# Substitutions in a minibinder designed against an archaeal FeoA family protein

Target sequence: MKLSELRPGETGVVTKVTGTGAIHRRLLAMGILPGTVIRVARLSPFGDPIEYEIRGVFISLRRSEAEYVEIDRIVPLHLIPAGEKVRIVILDGGMNFIRNMGSIGISPGKIIEIISPCCPMRVRTELGEYYVGRGEAYRIYVR

Starting binder sequence: MTAEALKQVRIFFKAGYEGMKKSGDKKKALKYLKDFLGDIEKEIEEVKKNPNSEEAKELLKIALEAKKEAEEMIKELEQ

The predicted pose of the binder on its target:
Amino acid sequence: MKLSELRPGETGVVTKVTGTGAIHRRLLAMGILPGTVIRVARLSPFGDPIEYEIRGVFISLRRSEAEYVEIDRIVPLHLIPAGEKVRIVILDGGMNFIRNMGSIGISPGKIIEIISPCCPMRVRTELGEYYVGRGEAYRIYVR
Amino acid sequence: MTAEALKQVRIFFKAGYEGMKKSGDKKKALKYLKDFLGDIEKEIEEVKKNPNSEEAKELLKIALEAKKEAEEMIKELEQ
Repeated sequence: MKLSELRPGETGVVTKVTGTGAIHRRLLAMGILPGTVIRVARLSPFGDPIEYEIRGVFISLRRSEAEYVEIDRIVPLHLIPAGEKVRIVILDGGMNFIRNMGSIGISPGKIIEIISPCCPMRVRTELGEYYVGRGEAYRIYVR
Repeated sequence: MTAEALKQVRIFFKAGYEGMKKSGDKKKALKYLKDFLGDIEKEIEEVKKNPNSEEAKELLKIALEAKKEAEEMIKELEQ
């Protein structure tokens, strides 16, 4: 789907940045790359431009610019209620974060169960039961 | 770190580099490659701490391949 189709409060992971020339360079300069996690923060009063958040930094794009960004919809782990089983899609962090989460069974493609909600979350993975802190639960994305 | 996580990181890295190369901004593309190379070198050191499992061997193989790719891309970009 296109980034322009994402609704306020929803999150996507960038799969492709299209277009050429100035628009392509502008999107990359804003940090919009394949693998970037983007959340819709709010719409302007007239619905354009749209305010997005990337790792706590707010940026604005017009809908026409956001159409050059292809995404998959994802949900941050901290929003998942107790009793749910979810599949890990992406970990939004550096290799240290990804390694540390992997050591407790949180890795792309794995299914985990939410035992108690955020925060801290208690989760069941194939490796056991663990607590996931607020910082981590905001950077783990599922479907 | 799992092999699937590192494969995903590598896929997104390659796609990001191709996009940056298409944009024509050589300076940003070079920084992107060097940052990735630094990250992958750290992961190689972590894997070497416990290198003997089949999972560790697969991880090291993937990481060394990713390092070689990044080094080749840097060399080509700097020509």

All structures and binding effects described here come from computed models of the complex, not from measurements.

## The binder's helices along target Met95, Arg99 and Pro34

The first candidate, E4L/D39T/E43H, is expected to be a much weaker binder than the starting design. In binder helix 2, Asp39 packs against target Met95 and Glu43 forms a salt bridge with target Arg99, which histidine probably cannot replace. In helix 1, Glu4 only grazes target Pro108. The candidate has no reliably modelled placement, so its new contacts are unknown.

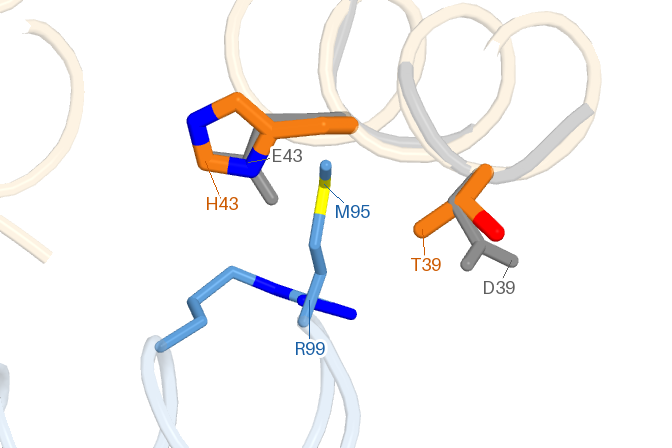
D39T/E43H overlaid on the earlier pose near target Met95 and Arg99, with old side chains gray, new ones orange and target residues blue. Here and below, any dashes link polar atoms that lie close in one sampled model; the description keeps to bonds found in a majority of the models.

A5W/F12W/I40L is predicted to be very harmful. In binder helix 1, Ala5 rests on target Pro108 and Phe12 on target Pro34, Gly35 and Ile90; binder Ile40 lies at the fringe of target Met95. No dependable pose emerges, perhaps because the tryptophans are too bulky for these sites.

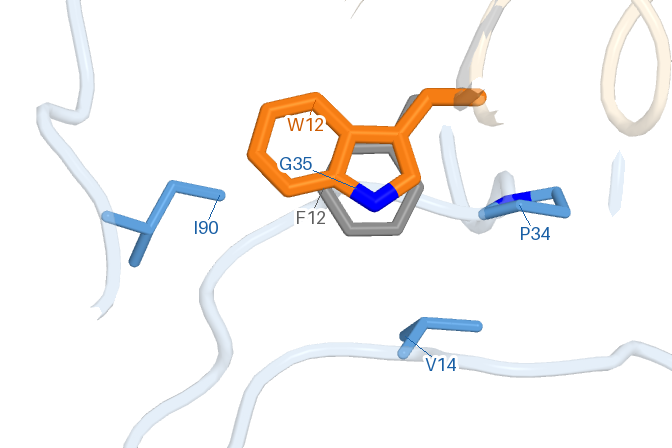
F12W overlaid on the earlier pose near target Pro34, Gly35 and Ile90.

With F12V/A15M/S23E, expected binding is again far weaker. Valine probably cannot span the surface that binder Phe12 covers, while methionine lengthens binder Ala15 against target Pro34. Binder Ser23 only brushes target Arg25 and Leu28. The uncertain pose leaves these effects unresolved.

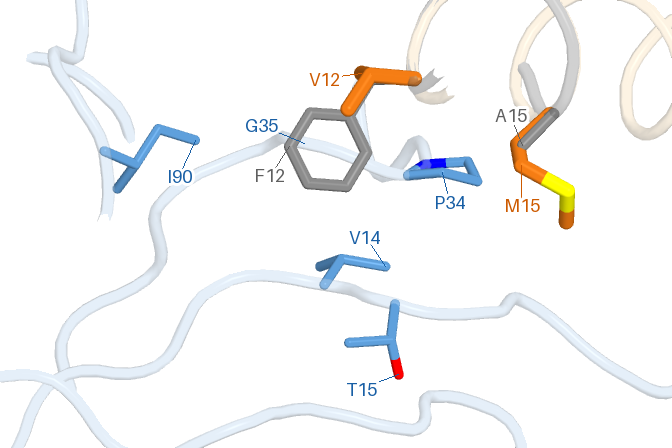
F12V/A15M overlaid on the earlier pose near target Pro34, Gly35 and Ile90.

V9T/E43M/E46D also yields a much weaker predicted binder, with no settled pose. Threonine adds polarity where binder Val9 skims the nonpolar target residues Met95 and Ile98. Target Arg99 may suffer too, since binder Glu43 loses its charge and Glu46, which packs against the arginine, is shortened.

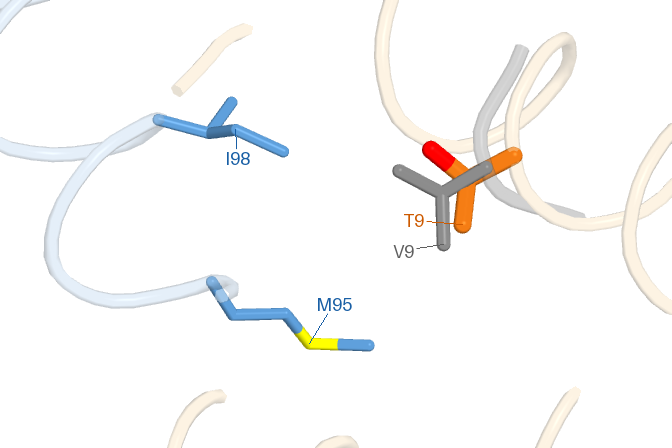
V9T overlaid on the earlier pose near target Met95 and Ile98.

The predictions rate V9M/F36Y/E43S as strongly harmful. Binder position 9 stays nonpolar, but Phe36, which lies on target Met95, gains a hydroxyl, and Ser43 cannot form the salt bridge with target Arg99. Any of the three could explain why the placement becomes unreliable.

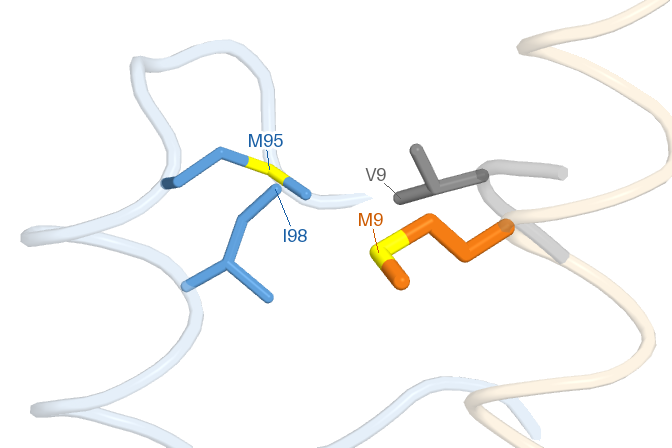
V9M beside target Met95 and Ile98.

## Helix 1 and its neighbours, from target Pro108 to Leu28

Q8E/A15I/K28E is expected to bind far more weakly and has no trustworthy pose. Binder Gln8 hydrogen-bonds to the backbone of target Val89 and packs against target Pro108; glutamate keeps the shape but lacks the amide donor. Isoleucine adds branching beside target Pro34, and binder Lys28, marginally touching target Ala29, has its charge reversed.

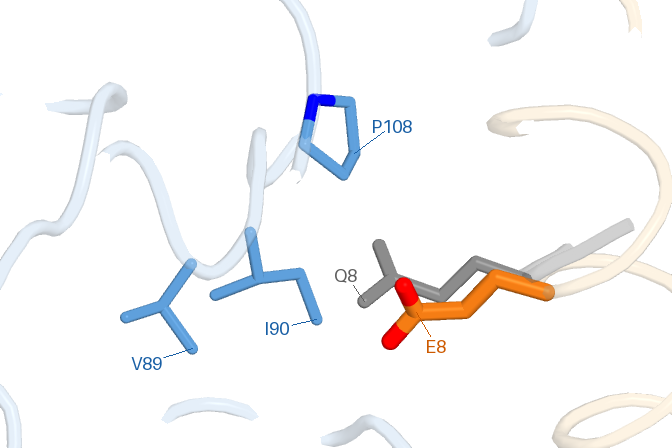
Q8E overlaid on the earlier pose near target Val89 and Pro108.

A5S/F12Y/K28M is a weaker predicted binder, though the drop is smaller than the previous ones. Binder positions 5 and 12 each gain a hydroxyl, beside target Pro108 and Pro34 respectively, and position 28 loses its charge. The tyrosine may suit its largely nonpolar site poorly, but the pose is too uncertain to tell.

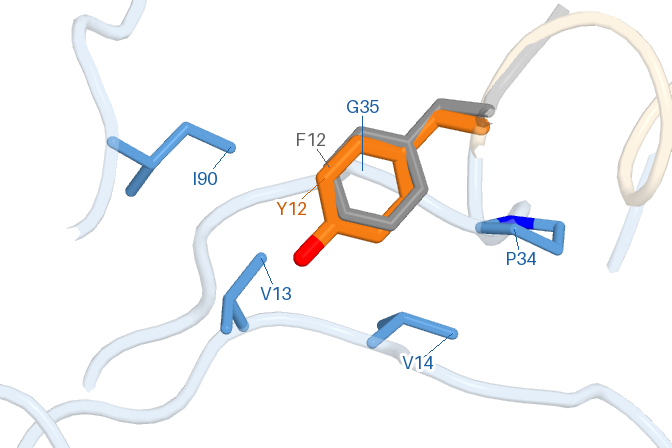
F12Y beside target Pro34, Gly35 and Ile90.

For A5S/M20I/E46F, the predicted harm is large. Besides the serine next to target Pro108, a branched side chain replaces flexible binder Met20 on target Leu28, and a ring replaces binder Glu46 on target Arg99. Either might disturb packing, and no credible pose results.

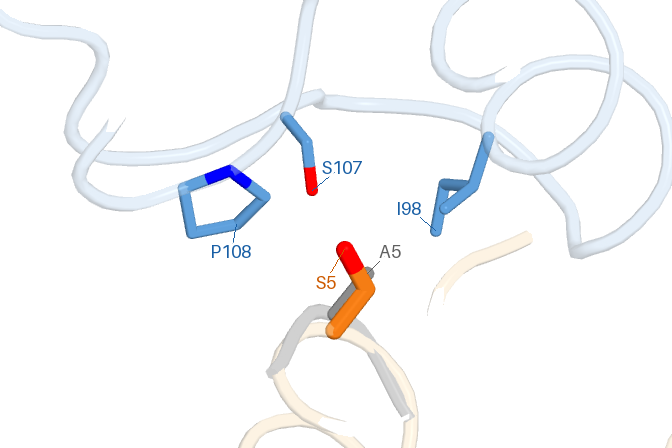
A5S overlaid on the earlier pose near target Ser107 and Pro108.

## Acidic positions and nonpolar patches

E4D/E43D/E46D is expected to be a much weaker binder, without a well-defined pose. Every charge is kept, but each side chain is a carbon shorter. Binder Glu43 and Glu46 may need their length to reach target Arg99, although aspartate is also less favorable in helices.

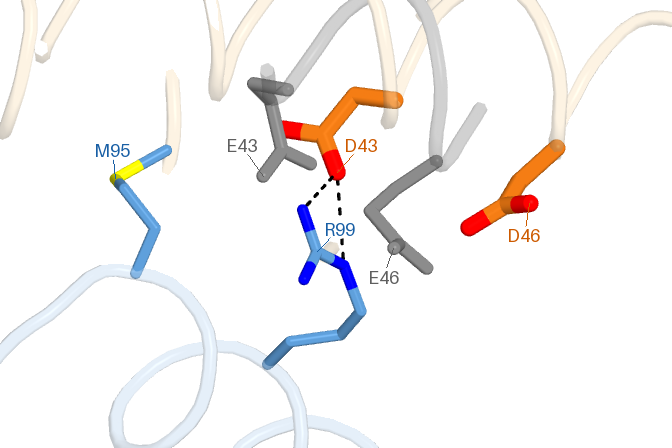
E43D/E46D beside target Met95 and Arg99.

F12L/G16S/I40T proves very harmful in prediction, leaving the placement in doubt. Leucine keeps binder position 12 nonpolar but lacks the flat ring that covers target Pro34, Gly35 and Ile90. Binder Gly16 and Ile40, which skim target Pro34 and Met95 respectively, both gain hydroxyls that may go unpaired.

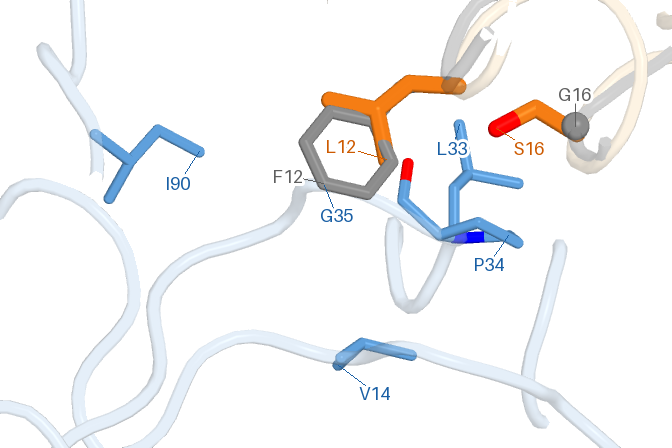
F12L/G16S overlaid on the earlier pose near target Pro34, Gly35 and Ile90.

K22E/K28M/V47I is expected to be a much stronger binder. In binder helix 2, Met28 packs against target Leu28, whereas the lysine only grazed target Ala29; a flexible nonpolar chain plausibly suits the leucine. Binder Glu22 lightly touches target His24, where lysine had no steady contact. Binder position 47 stays clear of the target, and Phe36 loses its packing on target Met95.

K28M also appeared in a weaker candidate, so the gain cannot be assigned to it alone. All three substitutions carry forward as the running best.

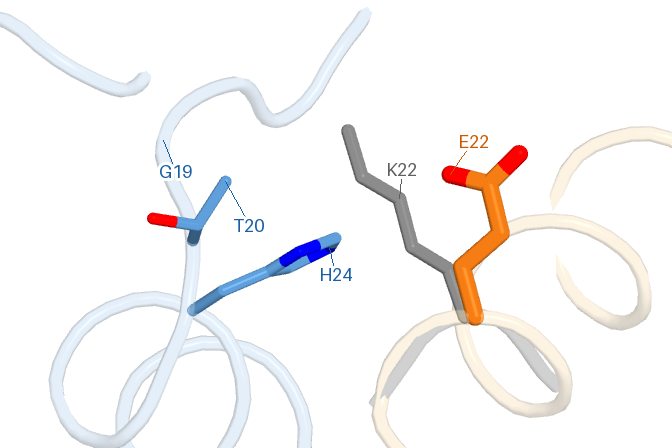
K22E beside target Gly19, Thr20 and His24.

## The N-terminus and the target helix bearing Met95

Relative to the running best, E4R/D39L/E46R is predicted to be severely harmful and gives no reliable pose. Binder Glu4 and Asp39 touch target Pro108 and Met95 only lightly, so their contacts explain little. Arginine at binder position 46, however, may be repelled by target Arg99.

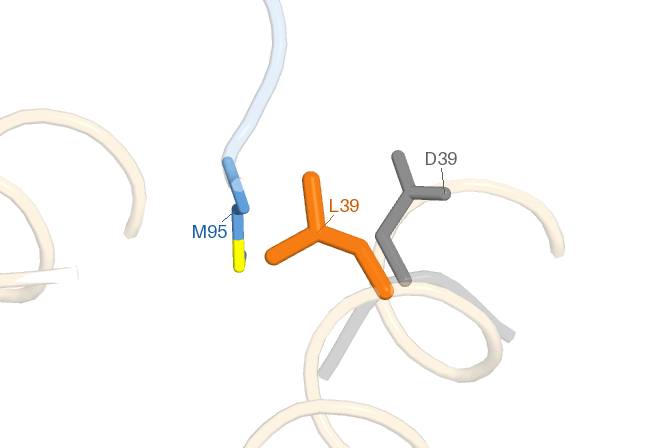
D39L overlaid on the earlier pose near target Met95.

Expected binding is far weaker for M1A/A15G/E43M. Binder Met1, ahead of helix 1, packs against target Met95, Ile98 and Arg99, and shares a backbone hydrogen bond with the arginine. Alanine would forfeit much of that packing, and glycine removes the methyl on target Pro34. Binder Glu43, now also against target Met95, loses its charge. Together these losses may account for the unresolved pose.

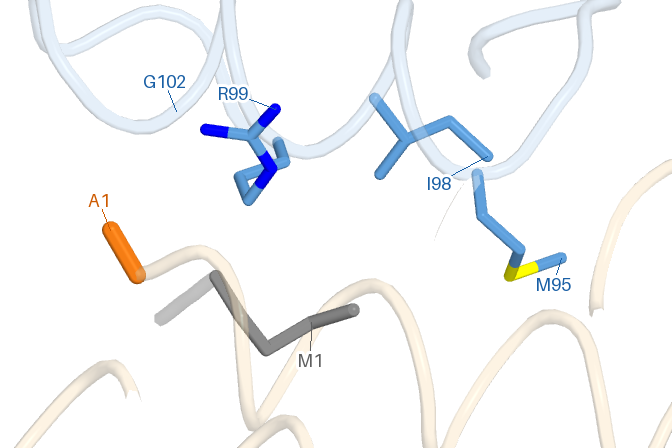
M1A beside target Met95, Ile98 and Arg99.

V9Y/M28I/D39Y likewise makes a much weaker predicted binder, whose placement is unclear. Tyrosines at binder positions 9 and 39 may crowd target Met95, which the smaller originals just reach. Isoleucine may not reproduce the packing of binder Met28 on target Leu28.

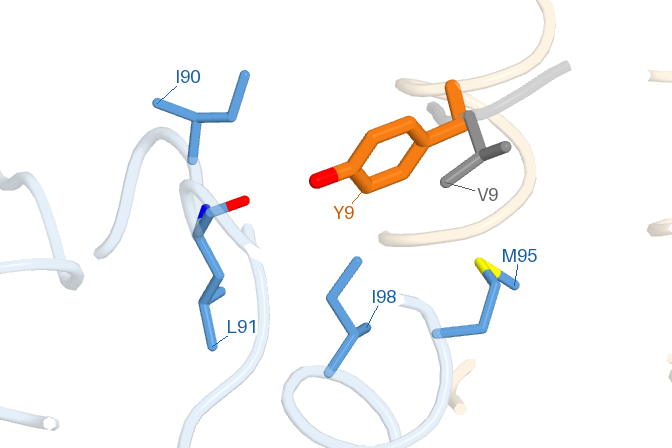
V9Y beside target Met95 and Ile98.

## The target loop around Pro34 and its flanks

Q8F/F12Y/Y32F is predicted to do considerable harm. Phenylalanine cannot make the hydrogen bond from binder Gln8 to target Val89. Binder Phe12 gains a hydroxyl near target Pro34, while binder Tyr32, at the edge of target Leu33, loses one. No firm pose shows which change matters most.

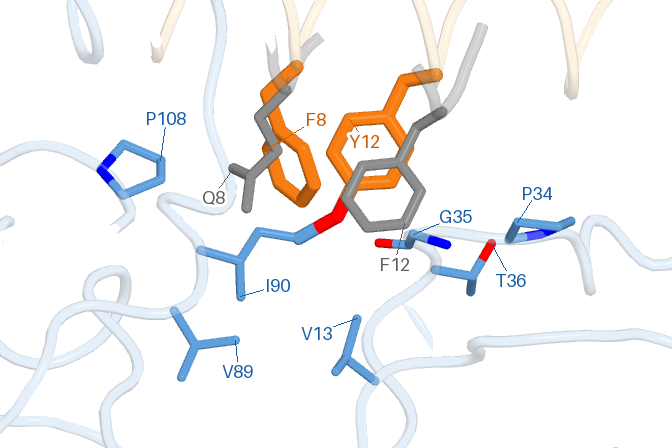
Q8F/F12Y beside target Pro34, Gly35, Val89 and Pro108.

A5S/A15L/G19T is expected to be a stronger binder than the running best. In binder helix 1, Gly19 only brushed target His24 and Leu28. Thr19 packs against target Val17, Leu28 and Pro34 and makes a backbone hydrogen bond to target His24, suggesting that it fills vacant space. Binder Leu15 keeps the alanine's contact with target Pro34, while Ser5 touches target Pro108 and its neighbours only lightly.

Elsewhere, binder Thr2 gains packing on target Gly102, and binder Glu4 a salt bridge with target Lys110. Binder Ser23 and Glu43 stop packing on target Arg25 and Met95, respectively. No substitution is tested alone, and all three join the running best.

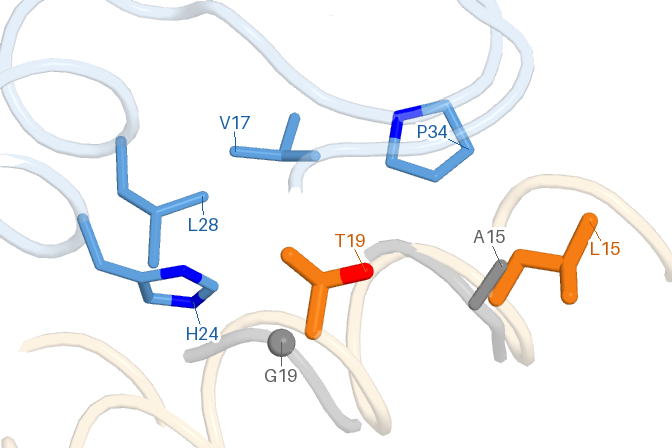
A15L/G19T beside target Val17, His24, Leu28 and Pro34.

Against that design, E4F/F12Y/S23D is predicted to be very harmful, with no dependable pose. Phenylalanine removes the salt bridge from binder Glu4 to target Lys110, and tyrosine again alters the ring on target Pro34. Binder Ser23 has only glancing contacts with target His24, Arg25 and Leu28, so the aspartate's role is unclear.

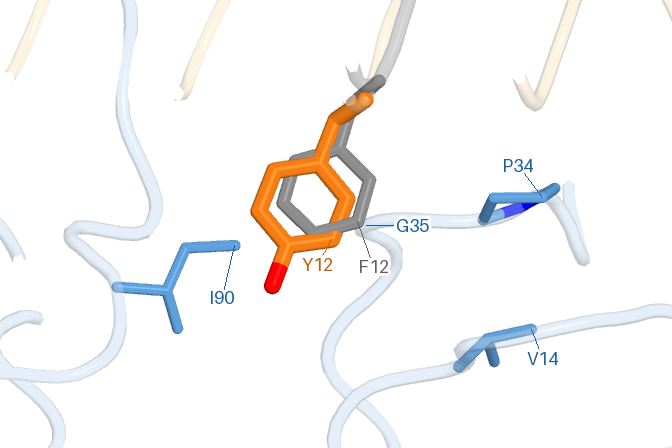
F12Y beside target Pro34, Gly35 and Ile90.

## What the predictions favor

The best design overall carries A5S/A15L/G19T/K22E/K28M/V47I. It has a confidently modelled interface and is expected to be a much stronger binder than the starting design.

Final sequence: MTAESLKQVRIFFKLGYETMKESGDKKMALKYLKDFLGDIEKEIEEIKKNPNSEEAKELLKIALEAKKEAEEMIKELEQ

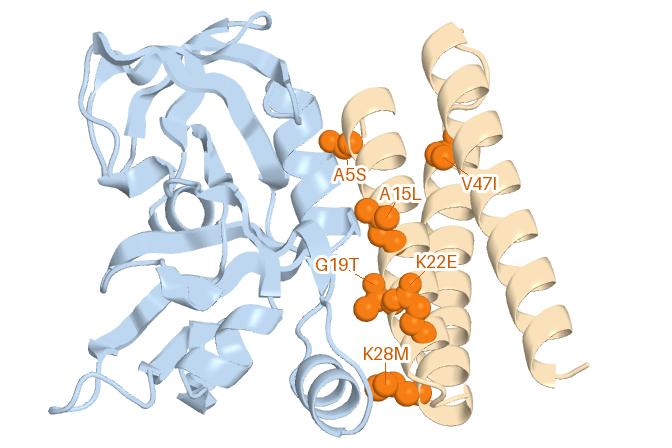
The final complex, with the target pale blue, the binder pale orange and side chains that differ from the start as orange spheres.

The predictions favor close nonpolar packing from target Leu28 to Pro34, supplied by binder Phe12, Leu15, Thr19, Met20, Met28 and Tyr32. At the other end, binder Met1 covers target Ile98 and Arg99, and binder Val9 meets target Met95. Polar anchors complete the interface: binder Thr2 to target Ser107, Gln8 to the backbone of target Val89, Glu4 to target Lys110, and Glu43 to target Arg99, with binder Glu46 alongside.

Every candidate that replaces binder Gln8, Val9, Phe12, Glu43 or Glu46 is predicted to be weaker, though always in combination with other substitutions. The predictions therefore tentatively favor keeping an amide at 8, a plain phenyl ring at 12 and full-length acids facing target Arg99, while avoiding bulky rings at 5 and 9 and positive charge at 46.